# Reshaping a nanobody against a DUF982 protein

A threonine on a helix of the DUF982 domain-containing protein from Pseudorhizobium sits at the center of this binding site, offering both a methyl group to pack against and a hydroxyl for hydrogen bonding. Around it lie nonpolar residues, charged side chains and an acidic loop.

Target sequence: MRDLCFLAPVPIVVGVGYPAQIESVLGATAFLNDRPSWQRDRLYSLALKACRAALAGEIEAETARTAFTAFARRHGLLAYEDDHLPAILTDAPADARQPV

Starting nanobody (VHH): EVQLVESGGGVVQPGGSLRLSCAASGSDFSYSIMAWYRQAPGKQRELVALISIDGRTKSADSVKGRFTISRVNAKDTVYLQMNSLRPEDTALYYCYMAALIDDEFRAYWGQGTLVTVSS

Modelled complex:
Amino acid sequence: MRDLCFLAPVPIVVGVGYPAQIESVLGATAFLNDRPSWQRDRLYSLALKACRAALAGEIEAETARTAFTAFARRHGLLAYEDDHLPAILTDAPADARQPV
Amino acid sequence: EVQLVESGGGVVQPGGSLRLSCAASGSDFSYSIMAWYRQAPGKQRELVALISIDGRTKSADSVKGRFTISRVNAKDTVYLQMNSLRPEDTALYYCYMAALIDDEFRAYWGQGTLVTVSS
């Protein structure tokens, strides 16, 4: 199992203070598992399943980040928006069931 | 059964425009993440633009301001509007979809549509 680092961290507001940076799919999974019941809606379920699929090598980490960010946005947990994609160029993962 | 069908590629002069389409079939498209990737000869495949479940979009710095990803969920279709095309945009453009299929999050790739920008 790998933590699958995000190319750009997801800035999450946790209580008062500075934003917490979620840096990986594993970190996003841990954050999701800690959510209270009223946040466990459809987007919560999608984000959790996407993160688990990325950890299993079935989808890209950036795809899981996107699902996680959509969950965070719906619940007002996203500290700020970032509208650019990372510049990193990658091939499709060799160990995933995703076609090239 | 999920299928992704790309169209809209072709040959165009620098400064021109093209609109790529990717039609997905057999699923509820509204809870999908869609993206366009491209691969030029001899280069690694790069993420060009992405549209989230909630309609938010992002694009690579190399195409920001020139390319716009959009989706029409009623048509199960994602688009890439490409304006102010440059020779370096020449590549095979791939559609990518990630969504729940049979209660599992899965990703699918199209076969690609070729875009050539040249005089």

All structures and binding effects here are computed, and none has been tested experimentally. Numbering runs sequentially along each chain, without an antibody scheme. Mutations always belong to the binder, and target residues are identified as such. Each variant is built on and compared with the reference, the best design so far.

## The helical face and its margins

The first variant combines p.Ser52Ile, p.Tyr96Asp and p.Asp103Ala. Ser52 in CDR2 grazes target Thr66 and Ala70. In CDR3, Tyr96 rests against target Glu60 and Thr63, hydrogen bonding to the latter, while Asp103 forms a salt bridge with target Lys49.

When introduced into this binder, these mutations are predicted to impair binding severely, and no reliable pose emerges. Replacing an aromatic ring with a carboxylate beside target Glu60 is a plausible cause, though the other mutations may contribute.

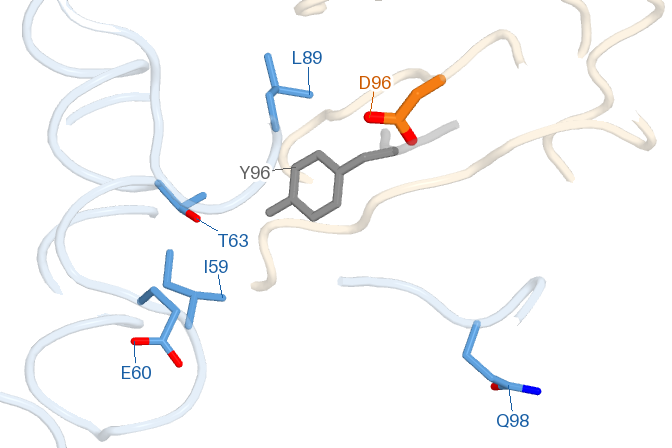
The p.Tyr96Asp site near target Glu60 and Thr63, with the old side chain gray, the new one orange and target residues blue. Here and below, any dashes link polar atoms that lie close in one sampled model; only those that persist from model to model count as bonds in the text.

Next come p.Ile33Ser, p.Thr57His and p.Ala107Trp. Ile33 in CDR1 covers target Thr63, Thr66 and Ala67, Thr57 in CDR2 brushes target Asp83, and Ala107 in CDR3 meets target Ile59.

The modeled interaction suffers greatly, leaving no dependable placement. Serine may expose the central nonpolar patch, and tryptophan may overfill alanine's space.

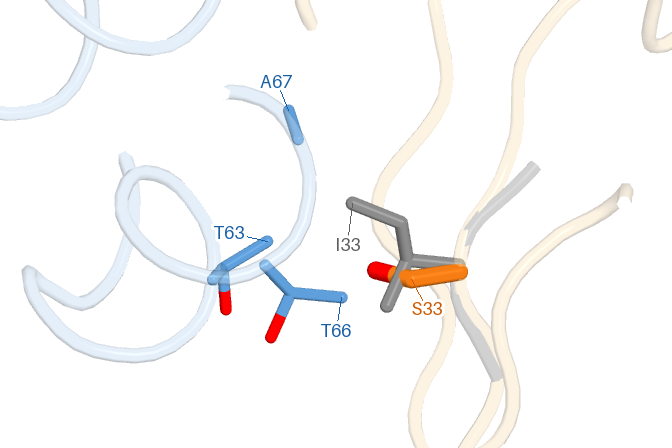
The p.Ile33Ser mutation, overlaid on the reference pose beside target Thr63, Thr66 and Ala67.

Another variant carries p.Tyr31Phe, p.Lys58Ser and p.Leu100Ile. Tyr31 in CDR1 contacts target Arg42 and Leu46, and Leu100 in CDR3 contacts target Leu46 and Lys49. Lys58 in CDR2 lies along target Asp83 and Leu85 and hydrogen bonds to the backbone of target Asp82, close to the like charge of target Arg65.

Its predicted binding parallels the reference, which stays in place. Phe31 keeps only target Arg42, Ile100 keeps leucine's partners, Ser58 scarcely reaches the acidic loop, and binder Arg56 stops packing against target Glu81. Relief of charge repulsion may offset the lost contacts.

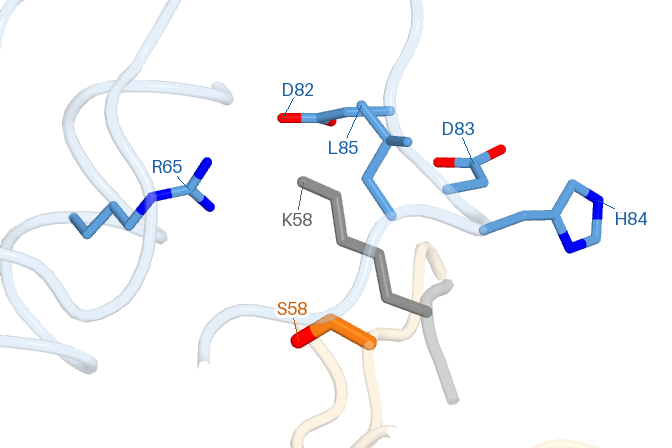
The p.Lys58Ser site with target Arg65, Asp82, Asp83 and Leu85.

## CDR2 between helix and loop

The single mutation p.Leu50Val shortens a CDR2 side chain that sits against target Thr66.

It is a predicted gain for binding, and the variant becomes the reference. Val50 still meets target Thr66, but the pose shifts, giving up contacts from binder Arg45, Leu47 and Arg56 to target Thr90, Leu85 and Glu81, respectively. The smaller residue may let the binder settle more comfortably on the helix, although the contacts alone do not explain the gain.

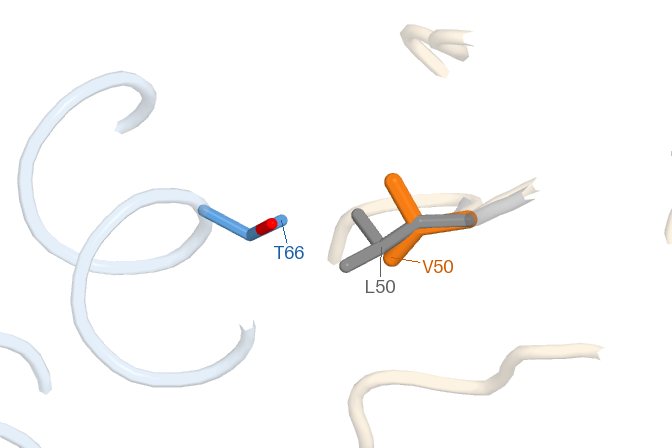
The p.Leu50Val site at target Thr66, with the earlier binder overlaid on the new pose.

Onto this background go p.Tyr31Gly, p.Lys58Arg, p.Leu100Val and p.Ile101Val. In the current pose, Tyr31 touches target Arg42, Lys58 pairs with target Asp82, and Leu100 meets target Leu46. Ile101 has no stable partner.

In summary, the set is a computed improvement, and all four mutations carry forward. Arg58 forms a salt bridge with target Glu62, hydrogen bonds to the backbone of target His84, and lies against target Arg65, Asp83 and Leu85. Gly31 and Val101 make no lasting contact, and Val100 makes little. Arginine's broad guanidinium group plausibly links helix and loop despite the nearby positive charge, but its contribution is not isolated.

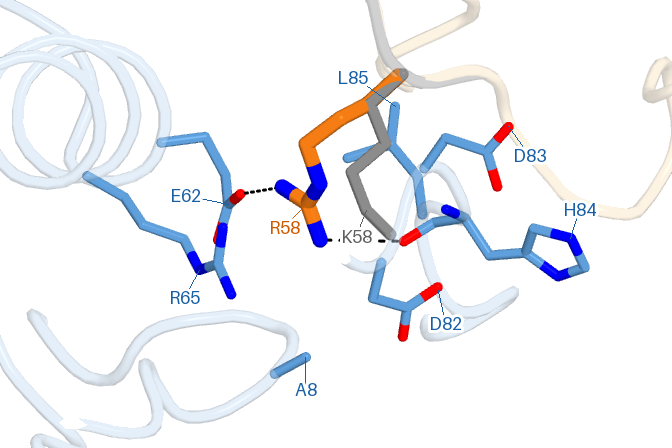
The p.Lys58Arg site among target Glu62, Arg65, Asp83, His84 and Leu85, with the earlier binder overlaid on the new pose.

With p.Val50Leu, the valine facing target Thr66 returns to leucine.

Introduced into this binder, the mutation impairs predicted binding. Leu50 touches the same threonine, so the difference probably lies in steric fit. Valine is now favored in two backgrounds, showing that residues with the same partner need not be interchangeable.

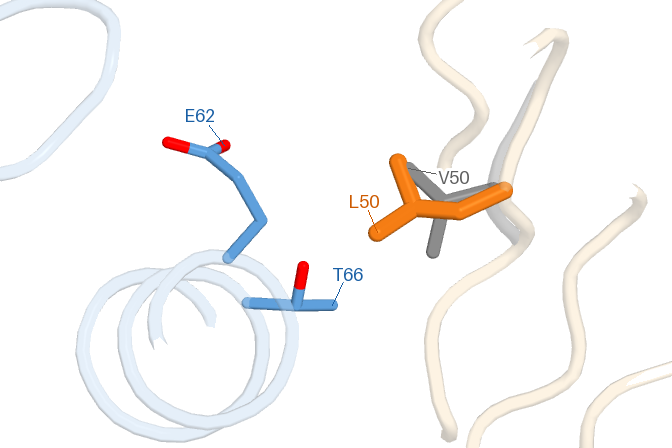
The p.Val50Leu site with target Glu62 and Thr66.

The next variant joins p.Asp28Gly, p.Asp54Asn, p.Thr57Arg and p.Arg58Lys. Asp28 in CDR1 has no regular partner, Asp54 in CDR2 pairs with target Arg73, Thr57 skims target Asp83, and Arg58 spans target Glu62 and the acidic loop.

The computed interaction suffers heavily, with no trustworthy pose. Asparagine cannot preserve a salt bridge, and lysine offers fewer hydrogen-bonding options than arginine. Earlier references accommodate Lys58, however, so it is unlikely to explain the whole loss.

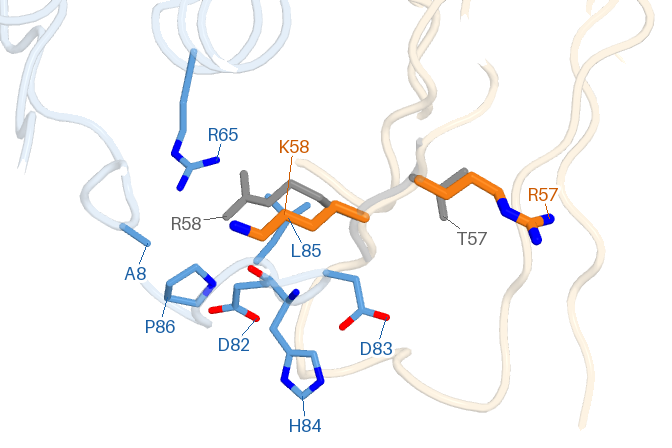
The p.Arg58Lys and p.Thr57Arg mutations, overlaid on the reference pose near target Arg65, Asp83 and Leu85.

## The helical flanks

The mutations p.Ser52Phe, p.Arg56Ser and p.Phe105Lys reach both sides of the site. Ser52 lightly touches target Thr66 and Ala70. Arg56 pairs with target Glu81 while lying against target Arg73, and Phe105 in CDR3 covers target Leu46, Lys49, Ala50 and Ile59.

This variant's predicted binding falls far below the reference, and its placement is uncertain. Lysine would bring a charge onto a largely nonpolar patch beside target Lys49, while Phe52 may crowd the helix.

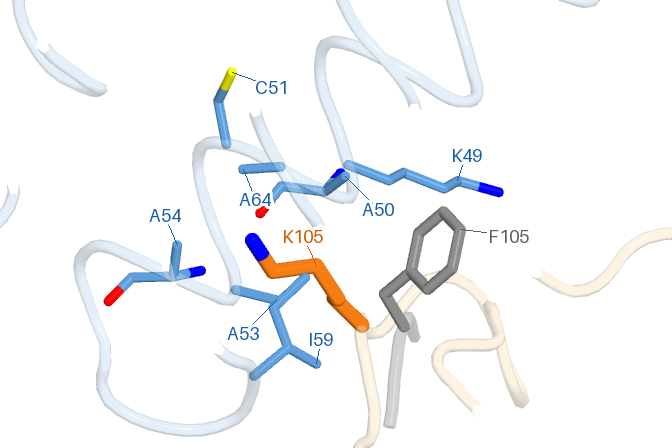
The p.Phe105Lys mutation, overlaid on the reference pose near target Lys49, Ala50 and Ile59.

A different set comprises p.Arg56Pro, p.Ser59Ile and p.Phe105Met. Arg56 and Phe105 start with the contacts just described, and Ser59 in CDR2 hydrogen bonds, backbone to backbone, with target Asp83 and Leu85.

The combination is a modeled gain for binding and becomes the reference. Pro56 rests on target Arg73, binder Ile59 preserves the backbone bonds, and Met105 covers target Leu46, Ala50 and Ile59. Binder Ile53 also gains contact with target Leu46. Removing repulsion at position 56 may outweigh the lost salt bridge, and flexible methionine may suit the nonpolar patch, but neither can be credited alone.

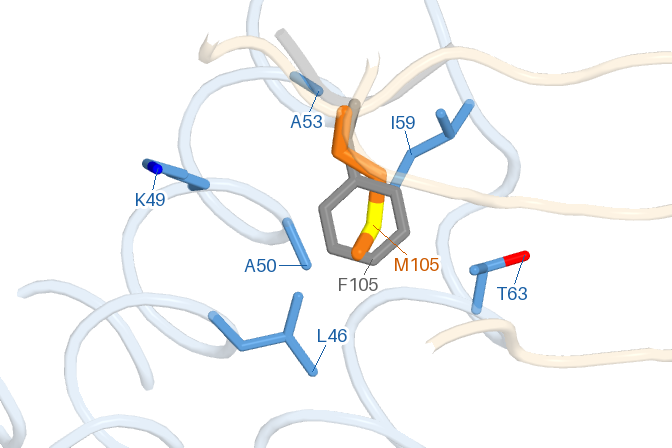
The p.Phe105Met site with target Leu46, Lys49, Ala50 and Ile59.

Now consider p.Ile53Val, p.Pro56Gly, p.Ile59Ser and p.Asp103Gly. The outgoing residues engage, respectively, target Leu46, Arg73, the loop backbone and Lys49.

The predicted result is a large setback. Val53 meets target Leu43 instead, the glycines hardly reach their former partners, and Ser59 retains the backbone bonds. Framework residues Arg45 and Trp109 lose target Glu60, and Met105 loses target Leu46. New bonds from binder Asp28 to target Arg42 and binder Ser52 to target Thr66 apparently cannot compensate, perhaps because glycine also loosens the loops.

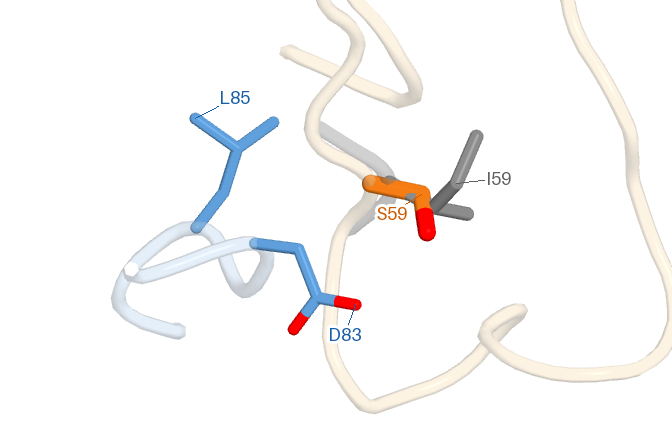
The p.Ile59Ser site beside target Asp83 and Leu85.

Alone, p.Val100Leu lengthens a residue that only skims target Leu46 and Lys49.

In this binder, it has essentially no predicted effect on binding and is not kept. Leu100 packs against target Leu46, but binder Arg45 loses its salt bridge to target Glu60, so the changes may cancel.

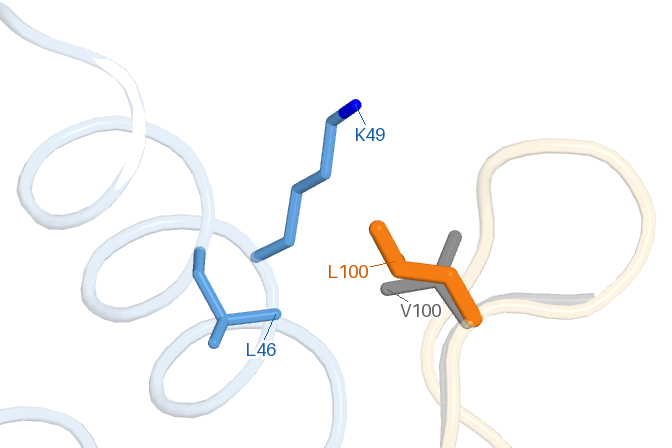
The p.Val100Leu site with target Leu46 and Lys49.

Another combination is p.Pro56Val, p.Thr57Arg, p.Asp103Tyr and p.Ala107Ser. Pro56 and Ala107 rest on target Arg73 and Ile59, respectively, Thr57 grazes target Asp83, and Asp103 pairs with target Lys49.

The modeled interaction suffers sharply. In a shifted pose, Val56 brushes target Ala8, Arg57 finds no stable partner, Tyr103 meets target Arg42, and Ser107 nearly loses target Ile59. Contacts with target Leu46, Glu60 and Leu85 also drop away. Losing the Asp103 salt bridge may help unseat the binder.

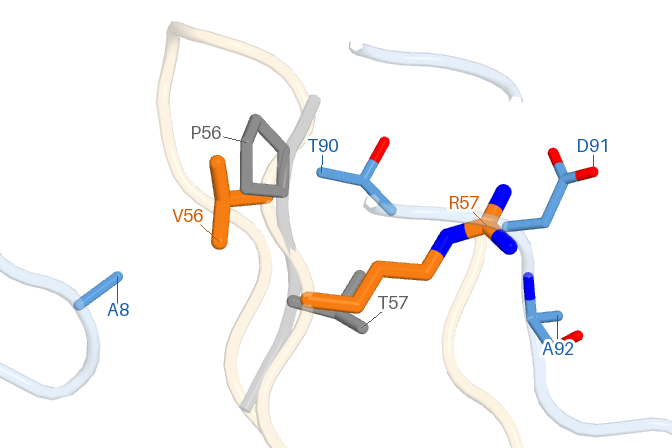
The p.Pro56Val and p.Thr57Arg sites with target Ala8, Thr90 and Asp91, the earlier binder overlaid on the new pose.

## The rim of the site

The mutation p.Ile53Met replaces a branched CDR2 residue that contacts target Leu46.

The variant's computed binding matches the reference, so Ile53 stays. Met53 only grazes target Leu46 and Ala70, suggesting that close packing here is dispensable.

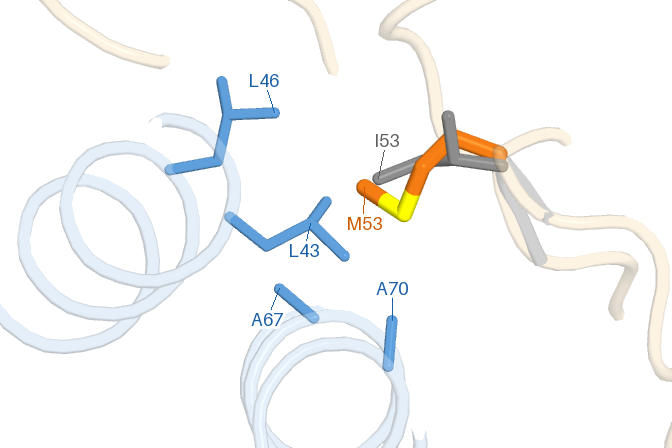
The p.Ile53Met site among target Leu43, Leu46, Ala67 and Ala70.

With p.Asp103Glu, the acid paired with target Lys49 grows by one methylene group.

The mutation is predicted to be binding-neutral and is not adopted. Glu103 keeps the salt bridge, and binder Val100 gains contact with the same lysine. Charge seems to matter more here than exact length.

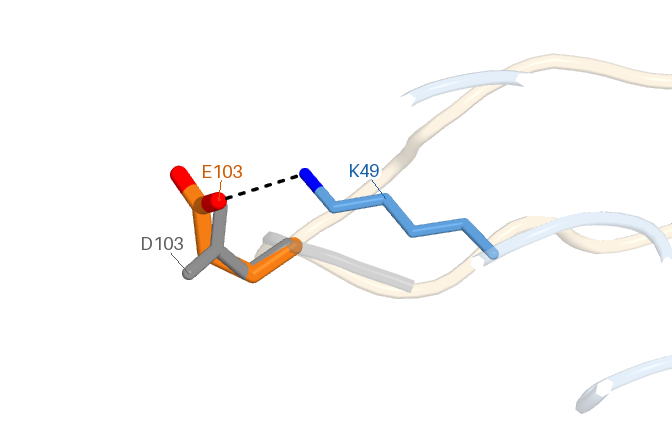
The p.Asp103Glu site facing target Lys49.

Next, p.Ala107Asp places an acid where alanine touches target Ile59.

In summary, the modeled change is neutral, and Ala107 remains. Asp107 still contacts target Ile59, although it approaches the like charge of target Glu60. Solvent exposure may soften that repulsion.

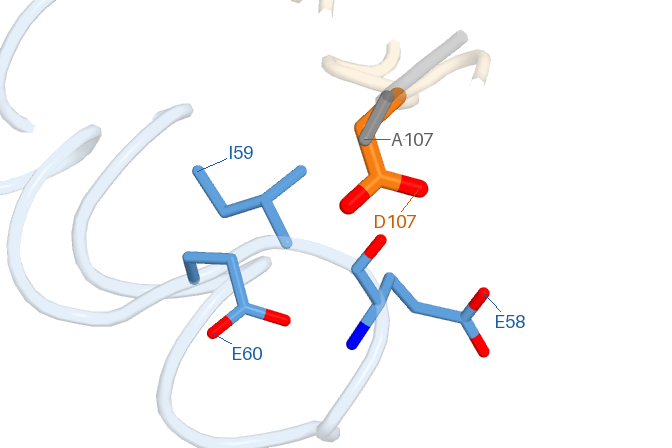
The p.Ala107Asp site beside target Glu58, Ile59 and Glu60.

## Across the CDR2 and CDR3 surface

The following variant contains p.Asp54Ile, p.Arg58Asn, p.Met105Val and p.Ala107Trp. Asp54 engages target Ala70 and Arg73, Arg58 links target Glu62 to the acidic loop, Met105 covers the nonpolar patch, and Ala107 adjoins target Ile59.

Introduced together, these mutations are expected to impair binding greatly, and no convincing complex forms. Lost charge pairing at positions 54 and 58 is a likely contributor, possibly compounded by valine's short reach and tryptophan's bulk.

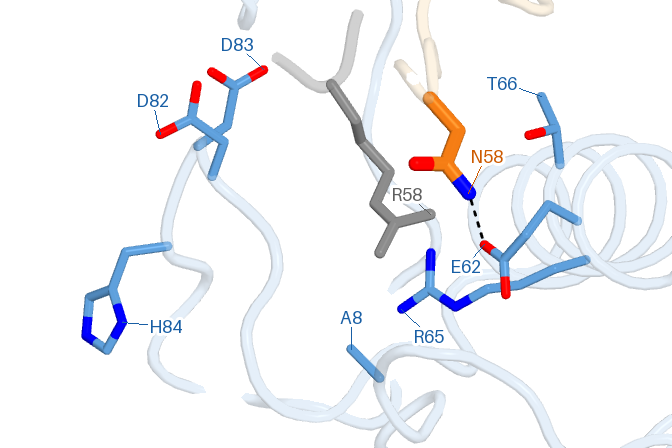
The p.Arg58Asn site with target Glu62, Arg65, Asp83 and His84.

The set p.Ile59Ser, p.Val100Leu, p.Asp103Gly and p.Met105Phe mostly concerns CDR3. Binder Ile59 bonds to the target's loop backbone, Val100 skims target Leu46 and Lys49, Asp103 pairs with that lysine, and Met105 contacts target Leu46, Ala50 and Ile59.

The predicted interaction suffers. Ser59 keeps the backbone bonds, and Leu100 and Phe105 both pack around target Leu46, but Gly103 offers target Lys49 only a backbone hydrogen bond. Binder Arg45 and Ile53 lose target Glu60 and Leu46, respectively. The added CDR3 packing apparently cannot replace the salt bridges.

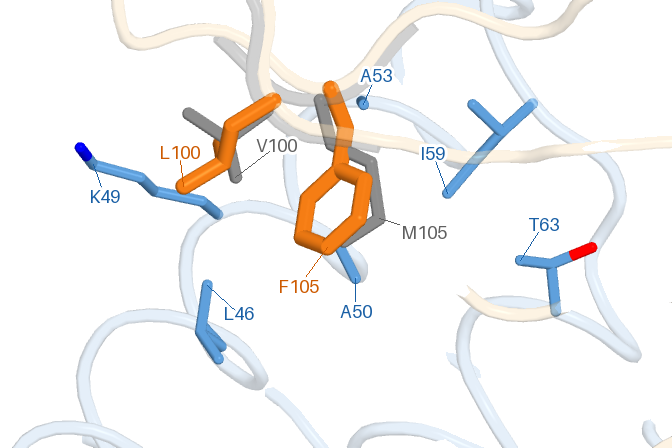
The p.Met105Phe and p.Val100Leu sites with target Leu46, Lys49, Ala50 and Ile59.

Another variant brings p.Pro56Tyr, p.Arg58Pro, p.Tyr96Arg and p.Met105Leu. Pro56 touches target Arg73, Arg58 joins helix and loop, Tyr96 packs and hydrogen bonds at target Glu60 and Thr63, and Met105 occupies the nonpolar patch.

Its modeled binding underperforms the reference by a wide margin. The pose moves, with Tyr56 lying along the helix and Arg96 pairing with target Glu60. Pro58 touches target Thr66 and Leu85 without arginine's polar bonds, and Leu105 reaches only target Lys49 and Ala50. Binder Ile33 also leaves target Thr66. The new contacts probably come at the expense of a better-fitting network.

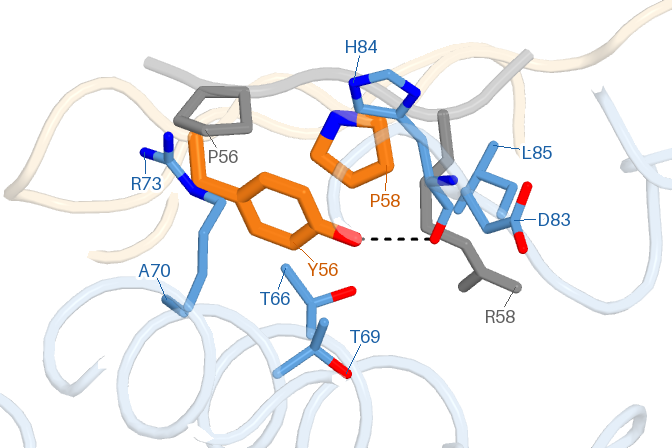
The p.Arg58Pro and p.Pro56Tyr sites with target Thr66, Arg73 and Leu85, the earlier binder overlaid on the new pose.

On its own, p.Ser52Tyr replaces a serine in light contact with target Thr66, Ala70 and Arg73.

It is a large predicted loss for binding. Tyr52 packs against target Thr66, but binder Arg45, Ile53 and Ile59 lose their respective contacts with target Glu60, Leu46 and Asp83. The ring may act as a wedge, an interpretation that also fits the variants carrying isoleucine or phenylalanine here. A light contact need not mean spare room.

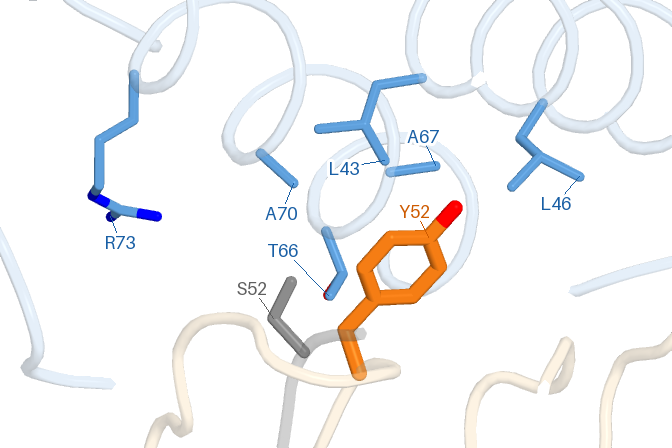
The p.Ser52Tyr site among target Leu46, Thr66, Ala70 and Arg73.

## The whole interface

The best design carries p.Tyr31Gly, p.Leu50Val, p.Arg56Pro, p.Lys58Arg, p.Ser59Ile, p.Leu100Val, p.Ile101Val and p.Phe105Met. Its interface is confidently modeled, and its predicted binding is far better than that of the starting nanobody.

Final sequence: EVQLVESGGGVVQPGGSLRLSCAASGSDFSGSIMAWYRQAPGKQRELVAVISIDGPTRIADSVKGRFTISRVNAKDTVYLQMNSLRPEDTALYYCYMAAVVDDEMRAYWGQGTLVTVSS

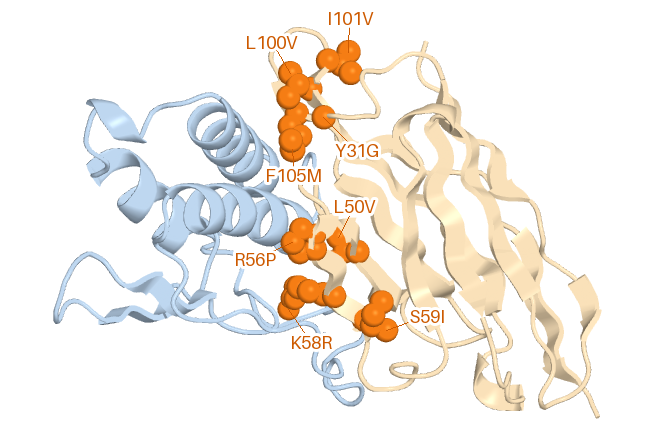
The final complex, with the target pale blue, the binder pale orange and side chains that differ from the start as orange spheres.

Over target Thr66, the predictions favor compact binder residues. Val50 and Ser52 have the clearest support, since single mutations test both. Beside them, the best design retains nonpolar Ile33 and the aromatic, hydrogen-bonding Tyr96 at target Thr63.

Farther out, the evidence comes mainly from combined mutations. It favors Arg58 between target Glu62 and the acidic loop, acidic Asp54 and uncharged Pro56 at target Arg73, an acid of either length at position 103 for target Lys49, and a nonpolar residue such as Met105 over target Leu46, Ala50 and Ile59. Binder position 59 holds the loop through its backbone, while positions 53, 100 and 107 tolerate some variation.

The predictions argue most directly against bulk at position 52 and leucine at 50. Variants that remove the acid at 54 or 103, or introduce Arg57, Lys105 or Trp107, also fare poorly in the models, although always alongside other mutations.